Minibinder against a Treponema PIN domain-containing protein: what each mutation did at the interface

The target is a PIN domain-containing protein from Treponema, and the binder is a 70-residue minibinder.

Target sequence: MNGNILDTNIIIHILKGDSIVAGEAKKAGLIYIPVIVLGELMFGAEKSNLKQSNKEKYLRFCLSYPLLDVTRDVAQKYGKLKNILQTNGDILPENDIWISAIAITNEMTIITKDKHFERIPDLRIIKL

Starting binder sequence: MKKLSEEEINELRKDRESPKLSAEDFFKAFFGTYLFAGGDPDEAYELMEQLARELGLSSDPIDAIKRLFS

This is the structural model for those sequences.
Amino acid sequence: MNGNILDTNIIIHILKGDSIVAGEAKKAGLIYIPVIVLGELMFGAEKSNLKQSNKEKYLRFCLSYPLLDVTRDVAQKYGKLKNILQTNGDILPENDIWISAIAITNEMTIITKDKHFERIPDLRIIKL
Amino acid sequence: MKKLSEEEINELRKDRESPKLSAEDFFKAFFGTYLFAGGDPDEAYELMEQLARELGLSSDPIDAIKRLFS
């Protein structure tokens, strides 16, 4: 296994002190953050009543780990995944398709609470 | 002082051997993960130095991490 990525909701749970979620993430191994996940956290901070405080908190957490970018290889994987999902009639949020493309391209496991990632072929998942 | 076991080094060697990650990214992932687990930064530096020796990696990224987080 080449490492683990955290989805947005897992990071929120960890930062709110969810010891069960934090404990499971600690057991999984090395942590990496997709740039799409950081983008979702930044949007959440912009919507919040404590914009600056939340932005600083989320940046401090995420920038302690390598940030995984949308590369050419990720974009090619995204196109293949989206075509497969449309052909199967599966509807997923666009960001989850991008996050999954990053995970597959980097041969990483996603740690998540969301069952919809199970619809994505070849994705390794730790479901909490 | 704190040291990684042979089993832990072997698991981390698998993570390092990914062709898509730099040594800098590998050490950053280790440092962030160790602190997340409640680890001490000074211990993390010592463990990363051990990893550099065991895996034949430059210690330059460890020095960079120290500058950012000290």

The target site was mostly nonpolar with a polar rim. Its strand residues Leu30, Ile31 and Tyr32 ran through the middle. Helix residues Ile14, Ala22, Ala25, Lys26 and Phe61 lay on one side, the loop residues Tyr65 and Pro66 nearby, and the chain start (Met1, Asn2) and Glu107 further out. The binder covered this with its first two helices. In the starting model, binder Phe26, Ala29, Phe30 and Thr33 all touched target Leu30, while binder Phe36 sat among the helix residues.

The structures are computed, and so are the verdicts: each comes from predicted interface scores, not from a measured affinity. Whether any of these designs really binds is unknown. Each step was compared with the working design, meaning the best one so far.

1. F26L changed a residue on the binder's second helix, where Phe26 lay against target Leu30. Quick pass on F26L: predicted to hurt binding. The working design stayed as it was. No reliable placement came out for Leu26, so the contacts can't explain the result. A plausible reason is the loss of the aromatic ring, since leucine is greasy but smaller.

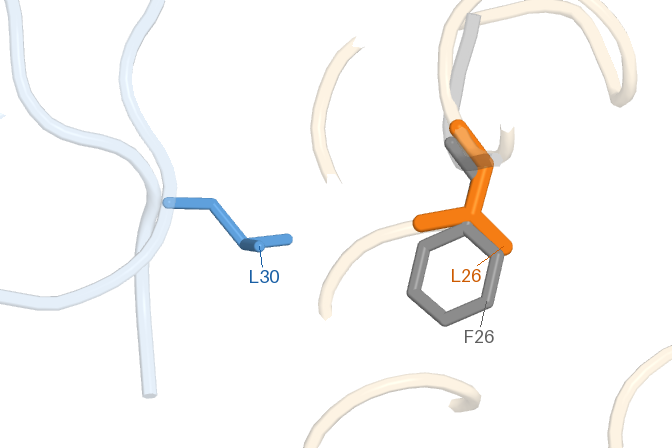
F26L on the binder, with the old side chain in gray, the new one in orange and target Leu30 in blue. The close-ups each come from a single predicted structure, whose polar contacts are dashed; only those that persist from model to model count as bonds in the text.

2. K28R + A29D hit two neighbors on the second helix. Lys28 hydrogen-bonded to the backbone of target Leu63 and touched Ser64, Tyr65 and Pro66; Ala29 sat against Leu30, Tyr32 and Pro66. The thing to know about this pair is that it was predicted to weaken the interaction with the target, so neither mutation was kept. Neither new side chain was placed reliably. My guess is that a charged Asp suited the greasy spot under Ala29 poorly, but the step can't separate the two.

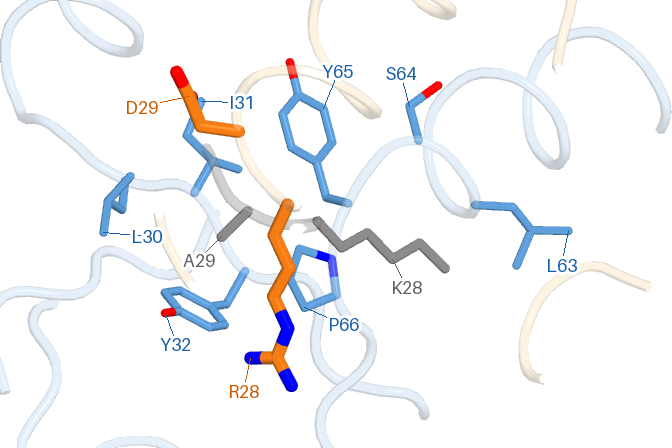
K28R and A29D on the binder, with target Leu30, Ile31, Tyr32, Leu63, Ser64, Tyr65 and Pro66.

3. D15N moved to the first helix, where Asp15 touched target Asn2 and Leu30. Note re D15N: predicted to weaken affinity for the target, and the working design kept Asp15. The swap removed a negative charge at nearly constant size. With no dependable position for Asn15, the contacts don't say why that mattered.

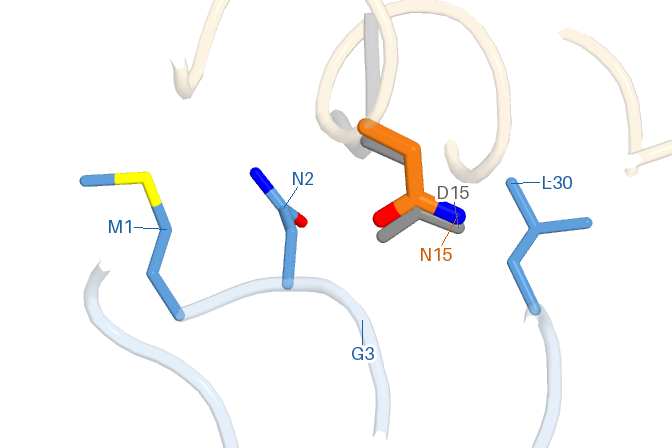
D15N on the binder, with target Met1, Asn2, Gly3 and Leu30.

4. D15H tried the same position again, starting from the same Asp15 contacts with Asn2 and Leu30. Quick pass on D15H: predicted to help binding, so His15 joined the working design. His15 touched Leu30 and Tyr32 and hydrogen-bonded to Tyr32, while binder Leu12 picked up target Met1. Histidine is larger than Asp or Asn and both aromatic and polar, which probably let it serve a greasy neighbor and a polar one together.

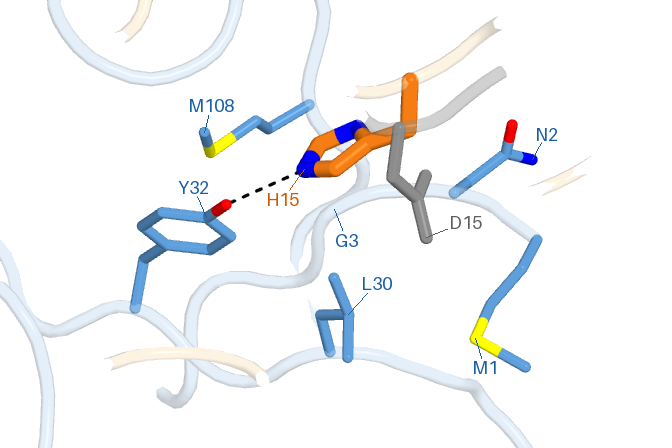
D15H on the binder, with target Met1, Asn2, Gly3, Leu30, Tyr32 and Met108.

5. L21V + F69N paired a loop residue with one near the binder's far end. Leu21 touched target Tyr32; Phe69 had no steady contact with the target. The thing to know about this pair is that it was predicted to strengthen the interaction, and both mutations were carried forward. Val21 still touched Tyr32, Asn69 still touched nothing, and binder Lys20 gained a contact with target Asn106. That is little to go on, and the credit can't be divided between the two.

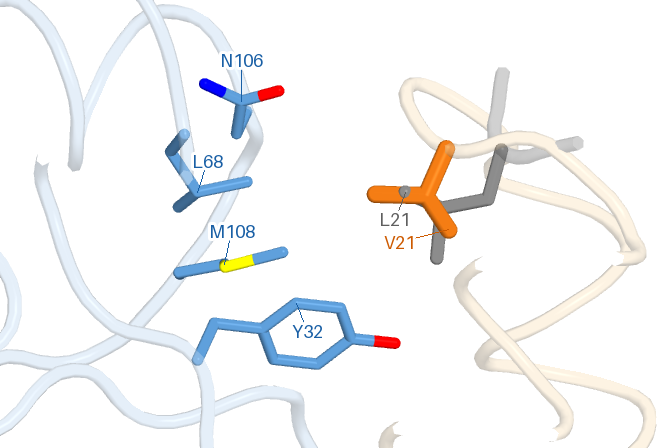
L21V on the binder, with target Tyr32, Leu68, Asn106 and Met108.

6. F30I replaced another second-helix aromatic, Phe30, which lay against target Leu30. Note re F30I: predicted to weaken affinity for the target by a wide margin, so Phe30 stayed. Ile30 still reached Leu30, but His15 lost its hydrogen bond to the backbone of Gly3 and Phe26 lost its own contact with Leu30. The likely reason is that isoleucine, with no ring, covers less than phenylalanine and left the surroundings less settled.

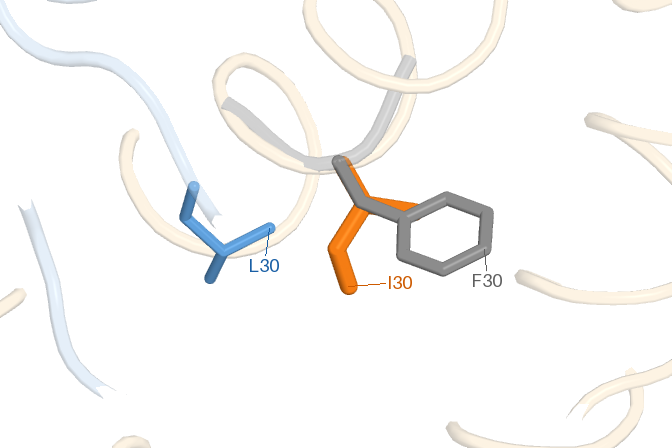
F30I on the binder, with target Leu30.

7. F26M returned to the position from step 1, with Phe26 again resting on target Leu30. Quick pass on F26M: predicted to hurt binding, and Phe26 was retained. Met26 left Leu30 and only grazed Tyr32, and the bond from His15 to Gly3 went missing again. Methionine is long and greasy but not aromatic, so this fits the idea from F26L that the ring matters here.

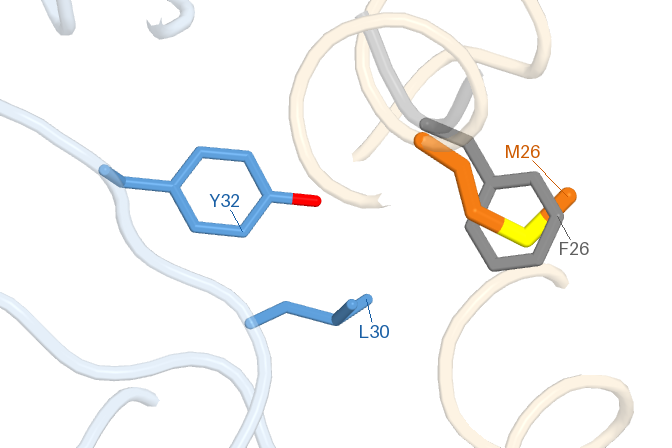
F26M on the binder, with target Leu30 and Tyr32.

8. E11D shortened an acidic residue on the first helix. Glu11 touched target Met1 and hydrogen-bonded to its backbone. The thing to know about E11D is that it was predicted to leave the interaction about where it was, so the working design did not change. Asp11 kept the touch on Met1 but not the hydrogen bond, presumably because its side chain is shorter. Lys20 also let go of Asn106. Neither loss seemed to cost much.

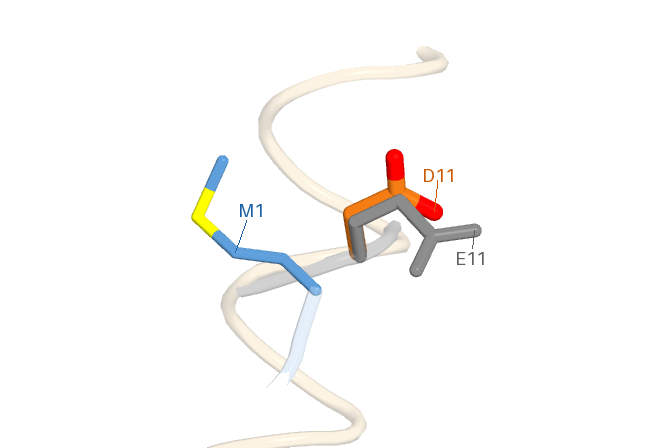
E11D on the binder, with target Met1.

9. A29V added a little bulk to Ala29, which sat against target Leu30, Tyr32 and Pro66. Note re A29V: predicted to weaken affinity for the target severely, and Ala29 stayed put. Val29 had no trustworthy position in the model. Valine is as greasy as this spot could ask for, so the likely problem is size: there may be no room beyond a methyl group.

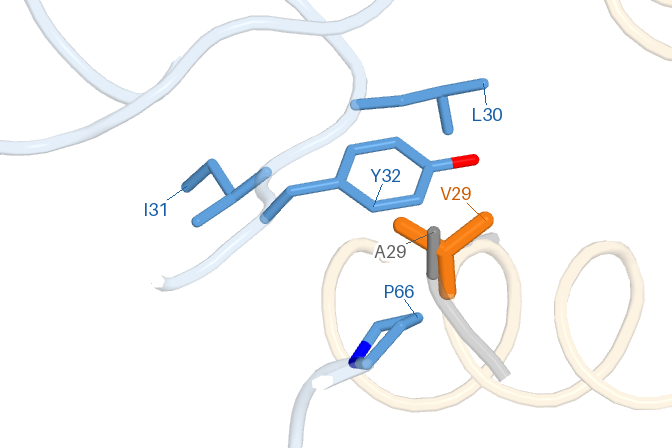
A29V on the binder, with target Leu30, Ile31, Tyr32 and Pro66.

10. S18R put a long, positive side chain at the end of the first helix, where Ser18 hydrogen-bonded to target Glu107. Quick pass on S18R: predicted to hurt binding, so it was not carried forward. Arg18 did form a salt bridge with Glu107, though it also sat near the like charge of target Arg124. Meanwhile Glu11 lost its hydrogen bond to Met1 and His15 lost the one to Gly3. Those losses may have outweighed the new salt bridge.

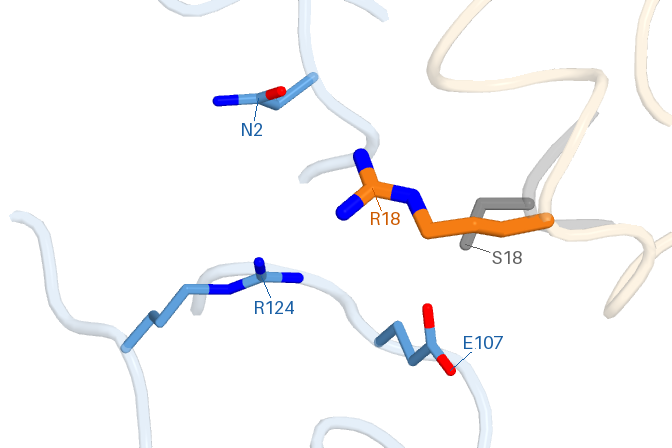
S18R on the binder, with target Asn2, Glu107 and Arg124.

11. G32I placed a large side chain on the second helix, where Gly32 only just met target Ser64 and Tyr65. The thing to know about G32I is that it was predicted to weaken the interaction drastically, and the glycine was kept. Ile32 could not be placed with any confidence. Going from no side chain to a branched one is a big jump in size, so crowding against the target is the likely cause.

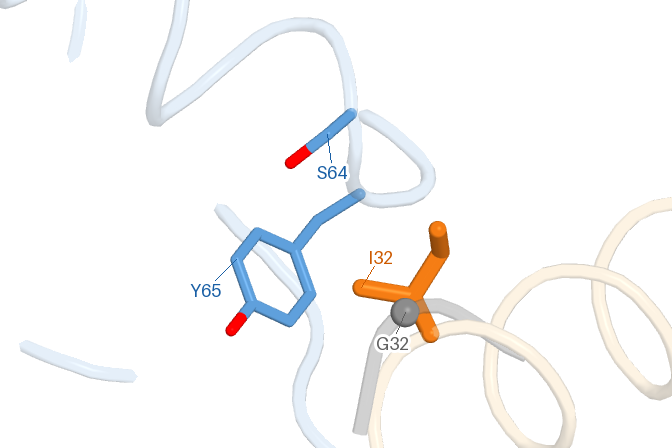
G32I on the binder, with target Ser64 and Tyr65.

12. D25Y + F26Y put two tyrosines side by side. Asp25 touched target Pro66, and Phe26 lay on Leu30. Note re this pair: predicted to weaken affinity for the target by a lot, so both originals stayed. Neither tyrosine had a dependable position. Tyr26 keeps the ring but adds a polar hydroxyl, which may not suit a spot facing leucine; still, the two mutations can't be told apart.

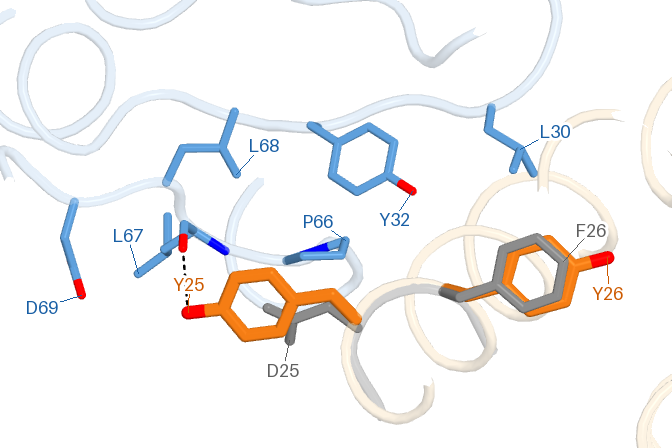
D25Y and F26Y on the binder, with target Leu30, Tyr32, Pro66, Leu67, Leu68 and Asp69.

13. H15L tested the histidine adopted in step 4. His15 was hydrogen-bonded to target Tyr32 and to the backbone of Gly3, and it also rested on Tyr32. Quick pass on H15L: predicted to hurt binding badly, and His15 remained. Leu15 touched Met1, Asn2 and Leu30, so it was hardly idle, but it can't hydrogen-bond through its side chain. Glu11 and Leu12 also lost contacts with Met1. Losing the polar half of histidine's job is the likely reason.

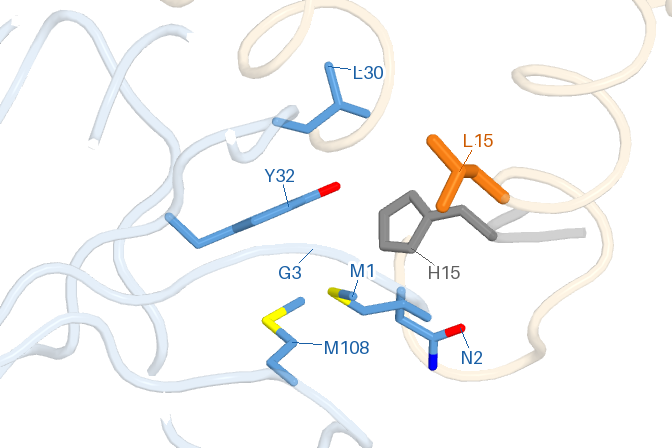
H15L on the binder, with target Met1, Asn2, Gly3, Leu30, Tyr32 and Met108.

14. F36L trimmed the second-helix residue that sat among target Ile14, Ala22, Ala25, Lys26 and Ile31. The thing to know about F36L is that it was predicted to weaken the interaction, so Phe36 was kept. Leu36 held on to Ile14 alone. Lys28, Gly32 and Thr33 each gained a contact, yet that apparently didn't compensate. A smaller side chain probably left this pocket underfilled.

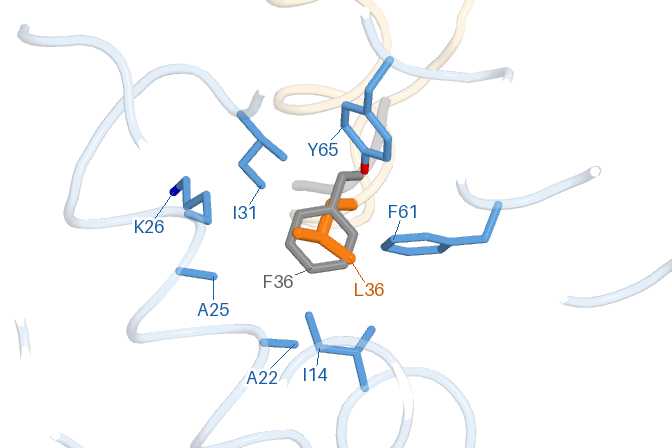
F36L on the binder, with target Ile14, Ala22, Ala25, Lys26, Ile31, Phe61 and Tyr65.

15. A37Q lengthened the neighboring residue, Ala37, which made only marginal contact with target Lys26. Note re A37Q: predicted to improve affinity for the target, and Gln37 entered the working design. Gln37 lay against Lys26 and hydrogen-bonded to its backbone. His15 lost its bond to Gly3 in this model, so not everything moved the right way. A longer, polar side chain likely reached what alanine could not.

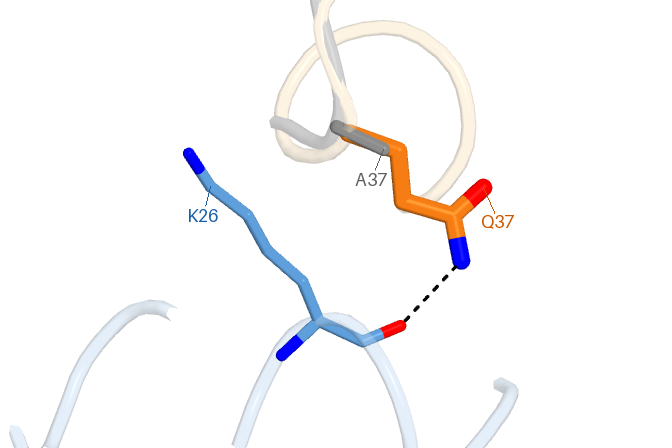
A37Q on the binder, with target Lys26.

16. P19S changed a loop residue just after the first helix; Pro19 had no steady contact with the target. Quick pass on P19S: predicted to help binding, so Ser19 was carried forward. Ser19 came only marginally near Asn106 and Met108. His15 regained its hydrogen bond to the backbone of Gly3, while Lys20 lost Asn106. Serine is less rigid than proline, which may have let the loop settle differently, but the contacts alone don't prove it.

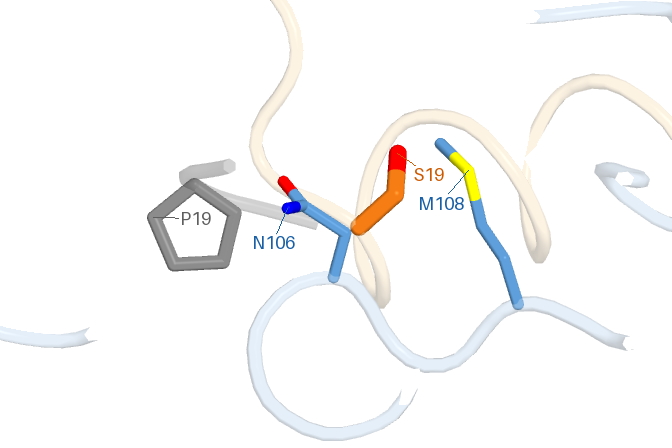
P19S, with the old binder laid onto the new pose, and target Asn106 and Met108.

17. F36I revisited Phe36, then touching target Ile14, Ala25, Lys26 and Ile31. The thing to know about F36I is that it was predicted to weaken the interaction heavily, and the phenylalanine stayed. Ile36 touched Ile14 and Phe61, and its backbone hydrogen-bonded to Lys26; the backbone of Gly32 bonded to Tyr65. As with F36L, a smaller side chain without a ring probably filled the pocket less well.

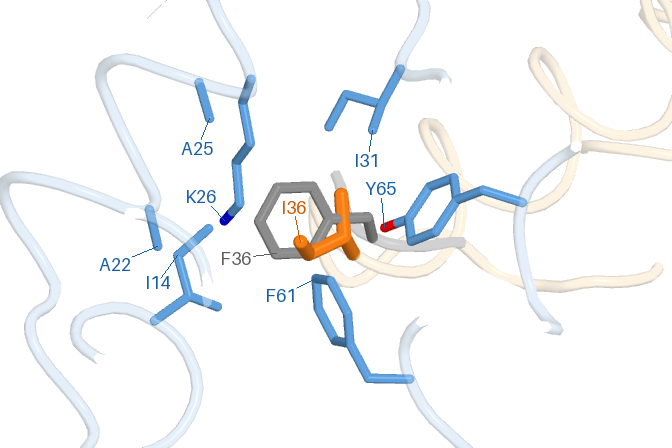
F36I on the binder, with target Ile14, Ala22, Ala25, Lys26, Ile31, Phe61 and Tyr65.

18. E11H + D25Y + F36H came as a set. Glu11 lightly touched target Met1, Asp25 touched Pro66, and Phe36 sat among Ile14, Ala25, Lys26 and Ile31. Note re this trio: predicted to weaken affinity for the target greatly, so none was adopted. His11 touched nothing steadily. Tyr25 met Pro66 and Leu68 and hydrogen-bonded to the backbone of Leu67, and His36 bonded to Ser64 and Tyr65. His36 did leave the greasy pocket, a likely cost, though the blame can't be assigned.

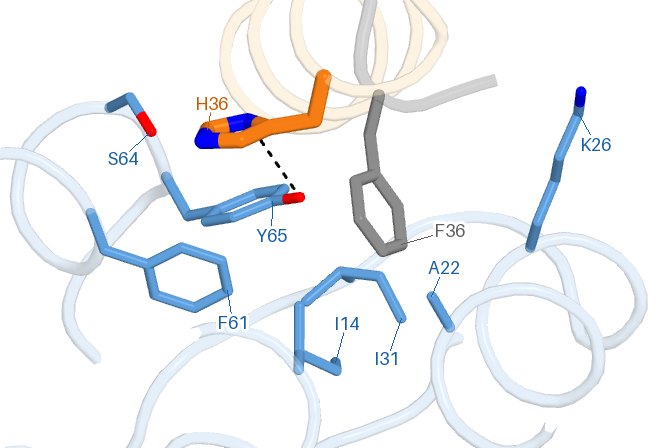
F36H on the binder, with target Ile14, Ala22, Lys26, Ile31, Phe61, Ser64 and Tyr65.

19. K14E + R16Y + S18R changed three first-helix residues. Lys14 and Arg16 had no steady contact with the target, and Ser18 only brushed Glu107. Quick pass on this trio: predicted to help binding, and all three mutations were kept. Arg18 formed a salt bridge with Glu107, again near Arg124, while Glu14 and Tyr16 still touched nothing. S18R had lost in step 10, but in an earlier working design and without these partners, so the gain can't be pinned on the salt bridge alone.

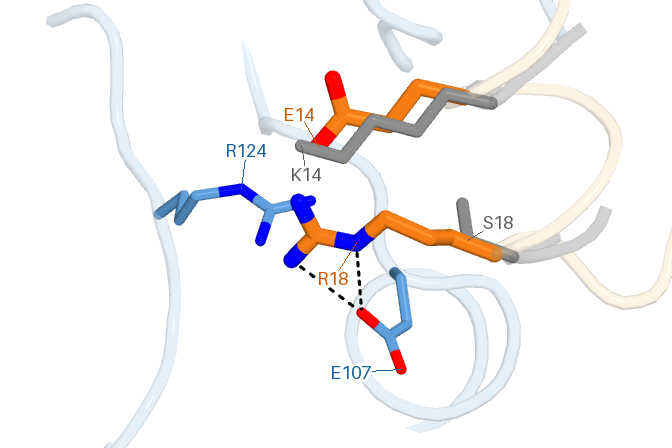
S18R and K14E on the binder, with target Glu107 and Arg124.

That last version was the overall best, predicted to be far better than the start. It carries D15H, L21V, F69N, A37Q, P19S, K14E, R16Y and S18R.

Final binder sequence: MKKLSEEEINELREHYERSKVSAEDFFKAFFGTYLFQGGDPDEAYELMEQLARELGLSSDPIDAIKRLNS

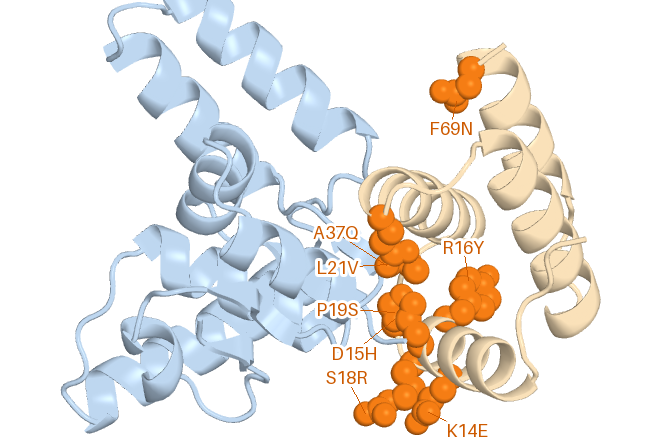
The whole final complex, target in pale blue and binder in pale orange, with the side chains that differ from the start as orange spheres.

So what does this target want from a binder? The predictions favor an aromatic, nonpolar core on the second helix. Keep Phe at 26 and 30 against target Leu30, and Phe at 36 in the pocket around Ile14, Ala25, Lys26 and Ile31. Leu and Met lost at 26, Ile lost at 30, and Leu and Ile lost at 36. Tyr26 and His36 also sat in losing designs, but alongside other mutations.

Between those rings, stay small: Ala at 29 and Gly at 32. Valine at 29 and isoleucine at 32 were both predicted to be very costly, and A29D lost too, paired with K28R. Leave Lys28 alone as well, since it bonds to the backbone of Leu63 and its only replacement came in that losing pair.

At the edges, the predictions favor side chains that can hydrogen-bond. His at 15 beat Asp, and both Asn and Leu lost there. Gln at 37 reaches the backbone of Lys26. Position 11 tolerates Asp about as well as Glu. Arg at 18 can pair with target Glu107, but it lost alone and won only in company, so treat it as dependent on its surroundings. The gains from L21V + F69N and from P19S are the least explained. Above all, avoid trimming the aromatics or adding bulk at 29 and 32; new hydrogen bonds elsewhere did not rescue the designs that lost Phe36.